# Side-chain swaps in a minibinder against a tail fiber assembly protein

The binder covered a mixed surface of the tail fiber assembly protein, where leucine, valine and tyrosine side chains lay alongside a strand, several loops and a charged stretch of helix. All structures and outcomes reported here came from computer modelling and, though plausible, have not been checked by experiment.

Target sequence: MKTYTHFKKYIPVEKKHGDNVLYLLSDEGVDWYDCQNEFRQDTLKVQYSDDGYIAQASYDVTLLVPYGYSVSELEHDGDEDEVVGKIYDGSKISDYVESTDEKIKRLSSEHQELRTVAINELNNIKMAIDLEVATDYEIELFPKLKAYVLELSSLTTSEFSKKKFSFPVKPV

Starting minibinder, 65 residues: MEITFSDGTRARVRRLRNKPHEKDMVTLSLPFKEDGGGIAAVALVASDATDEEIEELAREIFDAL

Here is the predicted structure of the unmutated complex.
């Protein structure tokens, strides 16, 4: 069972496949195109990051693009996509578990997006009110949207770490 | 997906999904022999990028090669 680690871009001495090809070299000193024939056809090839996250898997090794990844072949009996998104530790595959820090990062990103959308809508309605062209709907929505933005602004990362956290519902 | 460029070149364009909070990778592969193709380029895209946006990106990358 073959494993090649940490493929990265390099310039080979001989560009066997031309100038417009991305050449990759593993830490073991092996060219990606040269090593493809060393894999068994009946194994599942997985490309994974340093923390083991499997970004792609294929029985056809030529479909992988291991730029910034390691590649291992595994005995597998099933669909290629069954392992994508799981963690490979060098011997076994396990489920990906989002860490508390990853969860906070994800929810902080969503928080910023929700705030940006709501503030833009609030500013557009304020402009319509100031220009005396706002609809009755917009006039009624404005204080609700203002309260929603204030509620979003009160959220902290401590709330994001809670198991049952959900964002407030945007008013309509 | 397969894309035919204005000069008749055919290419394989694929999206590689990453973790939920990370950008995805788009790969452009060109045929260089009867037994497959080589990786011509890689790029990062937002996780919500559409197939149409990815095709447009692939065409821009190819034009720059």
């Amino acid at each position: 069972m073959k494993t090649y680690t940490h493929f990265k871009k390099y310039i080979p001495v001989e560009k066997k496949h031309g100038d417009n090809v991305l050449y990759l070299l593993s830490d073991e000193g092996v060219d990606w195109y040269d090593c493809q024939n060393e894999f068994r056809q009946d194994t599942l090839k997985v490309q994974y990051s340093d923390d083991g996250y499997i970004a792609q898997a294929s029985y056809d090794v030529t479909l992988l693009v291991p730029y910034g990844y390691s590649v291992s072949e595994l005995e597998h009996d099933g669909d290629e996509d069954e392992v994508v998104g799981k963690i490979y530790d060098g011997s076994k595959i396990s489920d990906y578990v989002e860490s508390t820090d990853e969860k906070i990062k994800r929810l902080s990103s969503e928080h910023q997006e929700l705030r940006t959308v709501a503030i833009n809508e609030l500013n557009n309605i304020k402009m319509a009110i100031d220009l005396e062209v706002a609809t009755d709907y917009e006039i009624e929505l404005f204080p609700k949207l203002k309260a929603y933005v204030l509620e979003l602004s009160s959220l902290t990362t401590s709330e994001f770490s809670k198991k049952k956290f959900s964002f407030p519902v945007k008013p309509v | 997906m397969e894309i035919t460029f204005s000069d008749g070149t055919r290419a394989r364009v694929r999206r590689l999904r990453n973790k939920p909070h990370e950008k995805d990778m788009v790969t452009l592969s060109l045929p260089f022999k009867e037994d497959g193709g080589g990786i011509a380029a890689v790029a990062l895209v937002a996780s919500d990028a559409t197939d149409e946006e990815i095709e447009e990106l692939a065409r821009e990358i190819f034009d720059a090669l």

In the starting complex, binder R14 hydrogen-bonded to the backbone of target L63, and binder L16, on the same strand, rested against target Q56. In the following binder loop, N18 hydrogen-bonded to target Y69, K19 formed salt bridges with target D51 and E102, and H21 lay against target E102 and K105. Binder M25, T27, F32, I39 and V42 covered a largely nonpolar area comprising target H17, L22, V65, Y67 and Y69.

Each design was made from, and compared with, the best one up to that point, called the baseline. Swaps were carried forward only when a design became the new baseline.

## Design 1: L30→H

The swap L30→H left predicted binding essentially unchanged, and the starting sequence remained the baseline. Neither leucine nor histidine at this position on the binder's third strand made lasting contact with the target, which probably explains why the change in polarity mattered so little.

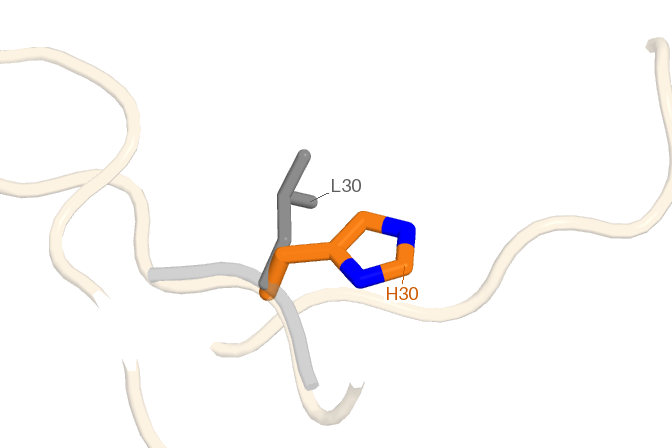
The L30→H swap, with the old side chain in gray and the new one in orange; target residues, blue in close-ups, are too distant to appear here. Dashes in these pictures mark polar contacts in a single prediction; the text counts only contacts that most of the models share.

## Design 2: L16→A

With L16→A, predicted affinity increased greatly, and this design became the baseline. Leucine on the binder's second strand had leaned on target Q56, whereas alanine sat against target A55. The neighboring binder residue, R17, gained a backbone-to-backbone hydrogen bond with that same A55. Binder R14 and M25 also picked up packing against target L63 and V65, respectively, although binder V42 lost touch with target L22. The smaller side chain probably let the main chains approach closely enough to pair.

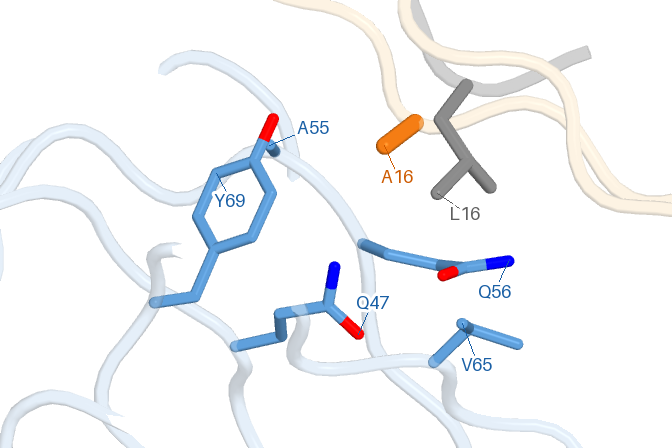
The L16→A swap, shown with target Q47, A55, Q56, V65 and Y69.

## Design 3: F32→P

F32→P made no appreciable difference to predicted affinity and was not kept. The phenylalanine, in a binder loop, had touched target V21, while proline found no stable partner. Elsewhere, binder G37 gained a main-chain hydrogen bond with target H17, and binder I39 settled against target Y33. These gains may have offset the loss of the ring.

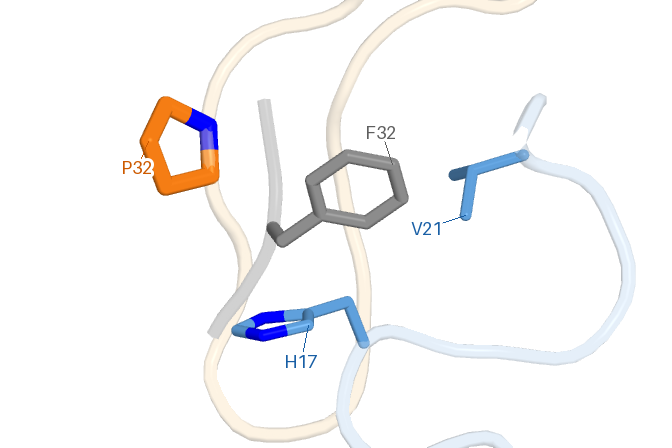
The F32→P swap beside target H17 and V21.

## Design 4: A16→F

Predicted binding was much weaker after A16→F, so alanine stayed. Phenylalanine reached target V65 in place of A55, but the backbone bond from binder R17 to target A55 disappeared. So did the hydrogen bond from binder N18 to target Y69 and the contact of binder R12 with target L63, while binder D48 came near the like-charged target E113. A bulky ring here appeared to shift the binder out of its close fit, at a cost that the new hydrophobic contact could not repay.

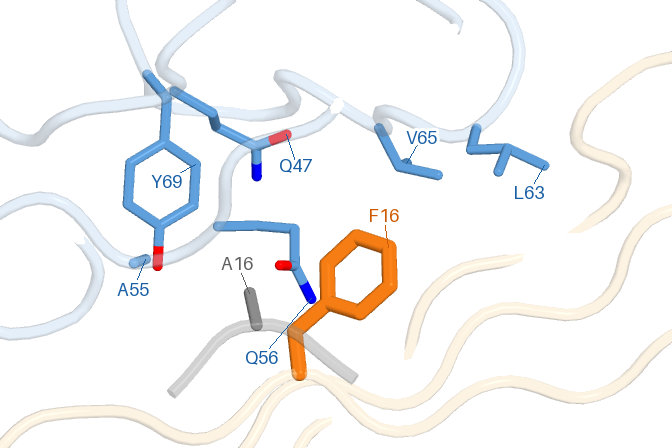
The A16→F swap among target Q47, A55, Q56, L63, V65 and Y69.

## Design 5: P20→Q, M25→L and I39→V

Together, P20→Q, M25→L and I39→V sharply decreased predicted affinity, and the baseline stood. The binder could not be placed reliably on the target, so only the former contacts could be examined.

Binder P20, in a loop, had just grazed target Y53, Y96 and R106, and binder M25 had lain across target V65, Y67 and Y69. On the binder's fourth strand, I39 had fitted against target L22 and V65 while its backbone hydrogen-bonded to target L22 and Y33. A looser loop, a branched replacement for methionine or the shorter reach of valine could each have contributed, but their effects could not be separated.

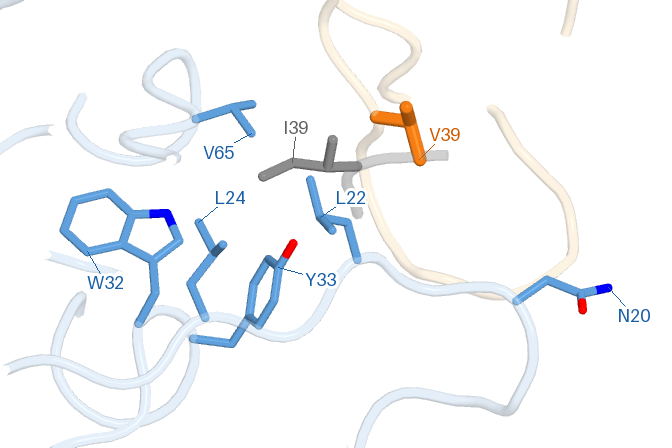
The I39→V swap, shown with target N20, L22, L24, W32, Y33 and V65.

## Design 6: N18→M

The N18→M design had far weaker predicted binding and was set aside. Asparagine in this binder loop had hydrogen-bonded to target Y69, whereas methionine only lay against it. Binder M25 also lost its contact with target V65, while binder V42 regained target L22. The result suggested that this tyrosine was better served by a compact polar partner at position 18 than by a longer nonpolar one.

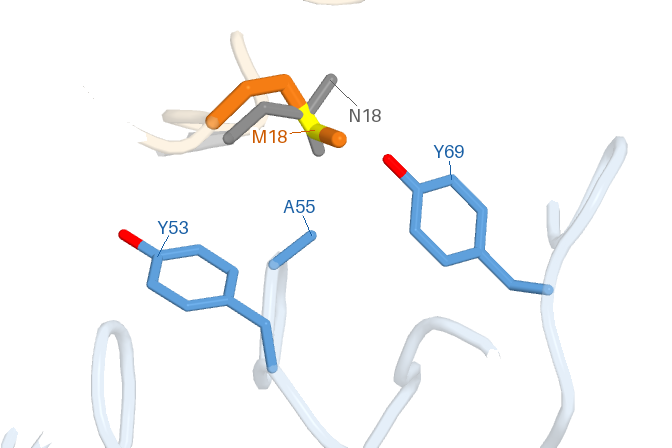
The N18→M swap near target Y53, A55 and Y69.

## Design 7: R14→N, R15→H and A16→L

A large decrease in predicted affinity followed R14→N, R15→H and A16→L, and none was retained. All lay on the binder's second strand. Asparagine at position 14 preserved the hydrogen bond to the backbone of target L63 but lacked arginine's packing there. Binder R15 had only brushed target A55 and Q56, and histidine made no persistent contact.

Leucine at position 16 returned to target Q56, the backbone bond between binder R17 and target A55 was lost, and binder M25 drew away from target V65 and Y67. This matched the earlier signs of crowding at position 16, although the other swaps may have shared in the loss.

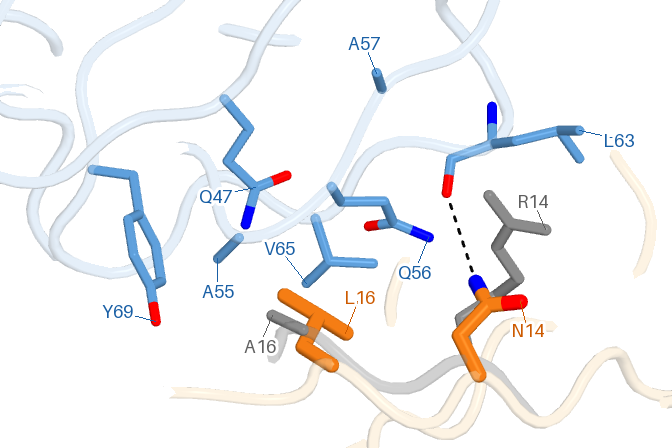
The A16→L and R14→N swaps, shown with target Q47, A55, Q56, A57, L63, V65 and Y69.

## Design 8: G37→N

G37→N strengthened predicted binding and joined L16→A in the baseline. Like the glycine before it, asparagine on the binder's fourth strand only skimmed target Y33. The new interaction arose elsewhere, as a hydrogen bond from binder R14 to target Q56. Replacing a flexible glycine may have steadied the strand, but the local contacts did not explain the gain.

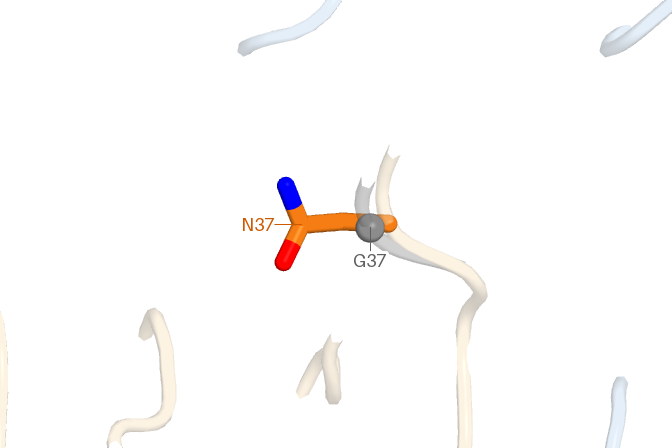
The G37→N swap, with no target residue near enough to be drawn.

## Design 9: S6→D

Predicted affinity held level with S6→D, and the baseline did not change. Neither serine nor aspartate in this binder loop engaged the target, so the added negative charge presumably had little to attract or repel across the interface.

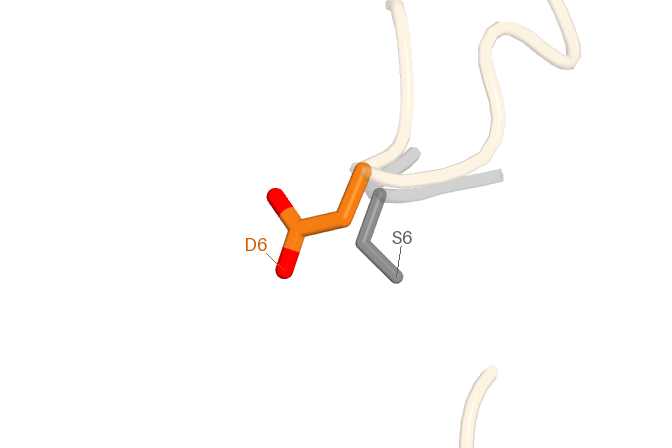
The S6→D swap, with no target residue within drawing range.

## Design 10: G38→L

After G38→L, predicted binding was about as strong as before, and glycine was kept. Glycine on the binder's fourth strand had made only glancing contact with target V21 and Y33, whereas leucine nestled against them and target H17. Binder N37 gained a hydrogen bond to target T62, and binder I39 gained packing against target Y33. However, binder F32 lost its hold on target V21 and Y33. Leucine seemed mainly to take over surface that phenylalanine had already covered.

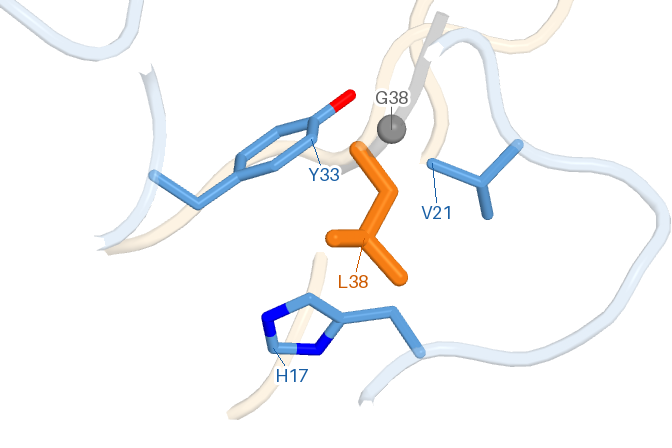
The G38→L swap beside target H17, V21 and Y33.

## Design 11: K19→P

K19→P made predicted binding far weaker and was discarded. Lysine in this binder loop had paired its charge with target D51 and E102 while lying against target Y53 and Y96, an arrangement suited to a long hydrocarbon stem with a positive tip. Proline has neither the reach nor the charge, and it also restricts the backbone. These differences plausibly caused the loss, but no dependable binding geometry emerged in which to inspect them.

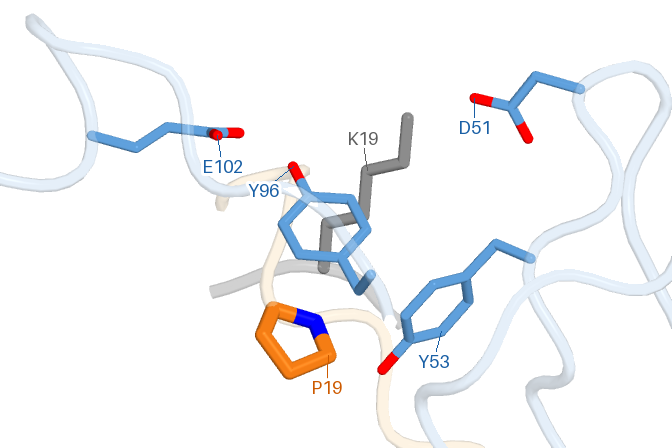
The K19→P swap, shown with target D51, Y53, Y96 and E102.

## Design 12: F32→P

On the baseline carrying N37, F32→P decreased predicted affinity and was not adopted. Here the phenylalanine had contacted target H17, V21 and Y33, and proline again made no stable contact. The hydrogen bonds from binder R14 to target Q56 and from the backbone of binder I39 to target Y33 were lost as well.

The ring covered more of the target in this baseline than it had before design 3, and the gains seen then at binder positions 37 and 39 did not recur. That may be why a previously neutral swap now carried a cost.

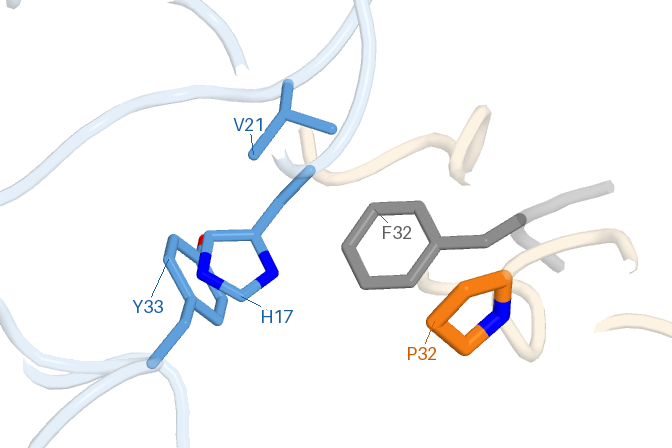
The F32→P swap beside target H17, V21 and Y33.

## Design 13: R10→T, A16→L and K19→P

Combining R10→T, A16→L and K19→P gave much weaker predicted binding, leaving the baseline in place. Position 10, on the binder's second strand, had no lasting target contact with either residue. Leucine at position 16 again traded target A55 for Q56, and proline at position 19 touched only target Y53, without the salt bridges.

Binder R14 and R17 lost their hydrogen bonds to the target backbone, and binder H21 parted from target E102. Leucine at 16 and proline at 19 had each fared poorly in single-swap comparisons, so both probably contributed.

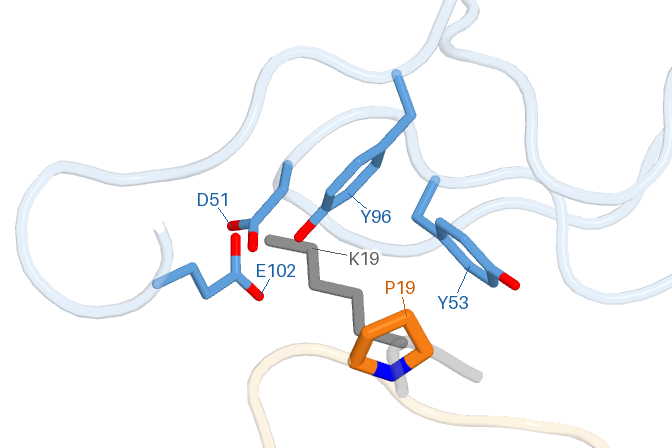
The K19→P swap among target D51, Y53, Y96 and E102.

## Design 14: T27→S, S29→M and I61→L

Predicted affinity increased with T27→S, S29→M and I61→L, and all three entered the baseline. On the binder's third strand, serine at position 27 maintained threonine's contact with target V65. Nearby, S29 had scarcely reached that valine, whereas methionine lay against both target L63 and V65. Position 61, in the binder's helix, stayed out of steady contact.

Binder N37 gained a hydrogen bond to target T62, while binder R14 lost its bond to target Q56 and binder F32 left target V21. Better coverage of the hydrophobic patch by methionine was a plausible source of the gain, but no design tested that swap alone.

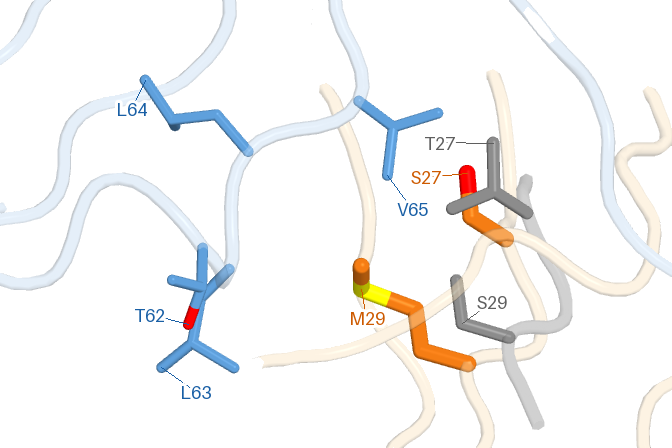
The S29→M and T27→S swaps, shown with target T62, L63, L64 and V65.

## Design 15: K19→P

Applied to the updated baseline, K19→P weakened predicted binding, and lysine was retained. Proline still met target Y53 but gave up the salt bridges to target D51 and E102 and the packing against Y96 and E102. Binder H21 also separated from target E102 and R106. New contacts from binder R14 and A16 to target Q56 evidently did not compensate. The penalty was milder than in design 11 but again pointed to the value of lysine at this acidic site.

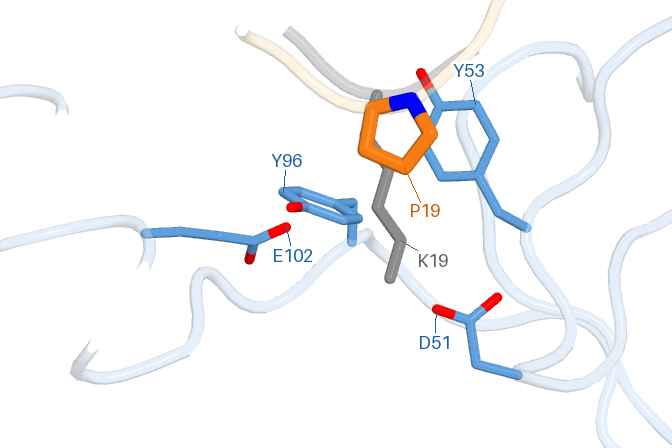
The K19→P swap near target D51, Y53, Y96 and E102.

## Design 16: M25→R

M25→R produced no clear change in predicted affinity, and the baseline kept methionine. This side chain on the binder's third strand had spanned target V65, Y67 and Y69. Arginine instead hydrogen-bonded to the backbone of target Y67, and the backbone of binder N18 gained a bond to target Y53. Polar interactions appeared to replace nonpolar ones in a roughly even exchange.

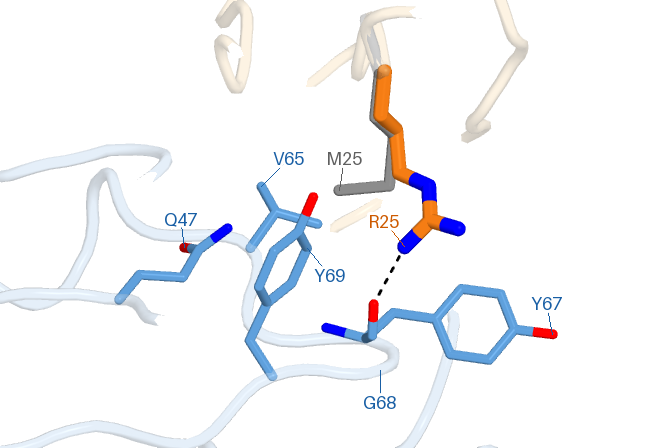
The M25→R swap, shown with target Q47, V65, Y67, G68 and Y69.

## The final design: L16→A, T27→S, S29→M, G37→N and I61→L

Design 14 was the best overall. Its predicted binding was far stronger than that of the starting minibinder, and its interface was modelled with confidence.

Final sequence: MEITFSDGTRARVRRARNKPHEKDMVSLMLPFKEDGNGIAAVALVASDATDEEIEELARELFDAL

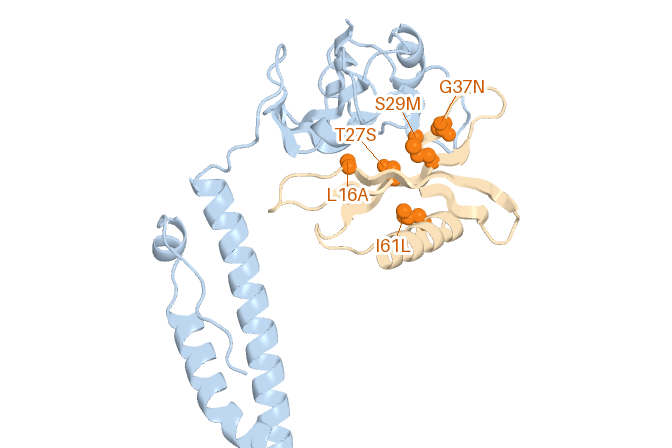
The whole final complex, with the target in pale blue, the binder in pale orange and the side chains that differ from the start as orange spheres.

## What the predictions favored

The predictions favored a small side chain at binder position 16, where alanine went with backbone pairing between binder R17 and target A55. In the adjoining loop, they favored a hydrogen-bonding asparagine at 18 for target Y69 and a long, positive lysine at 19 for target D51, E102 and the nearby tyrosines. Binder R14 and H21 flanked this region, contacting target L63 and the charged helix, respectively.

Over the nonpolar surface, the preferred binder placed an aromatic ring at 32 against target H17 and Y33, with asparagine at 37 bonding to target T62. It also carried methionine at 29 over target L63 and V65, and isoleucine at 39 against target L22 and V65, although neither position was tested alone. Position 25 accepted either methionine's packing or arginine's hydrogen bond.

The swaps to avoid, by these predictions, were a bulky residue at 16, methionine at 18, proline at 19 or 32, and the combination of P20→Q, M25→L and I39→V. Little came of single swaps away from the interface, at 6 and 30, or of adding bulk at 38 over surface that the binder already covered.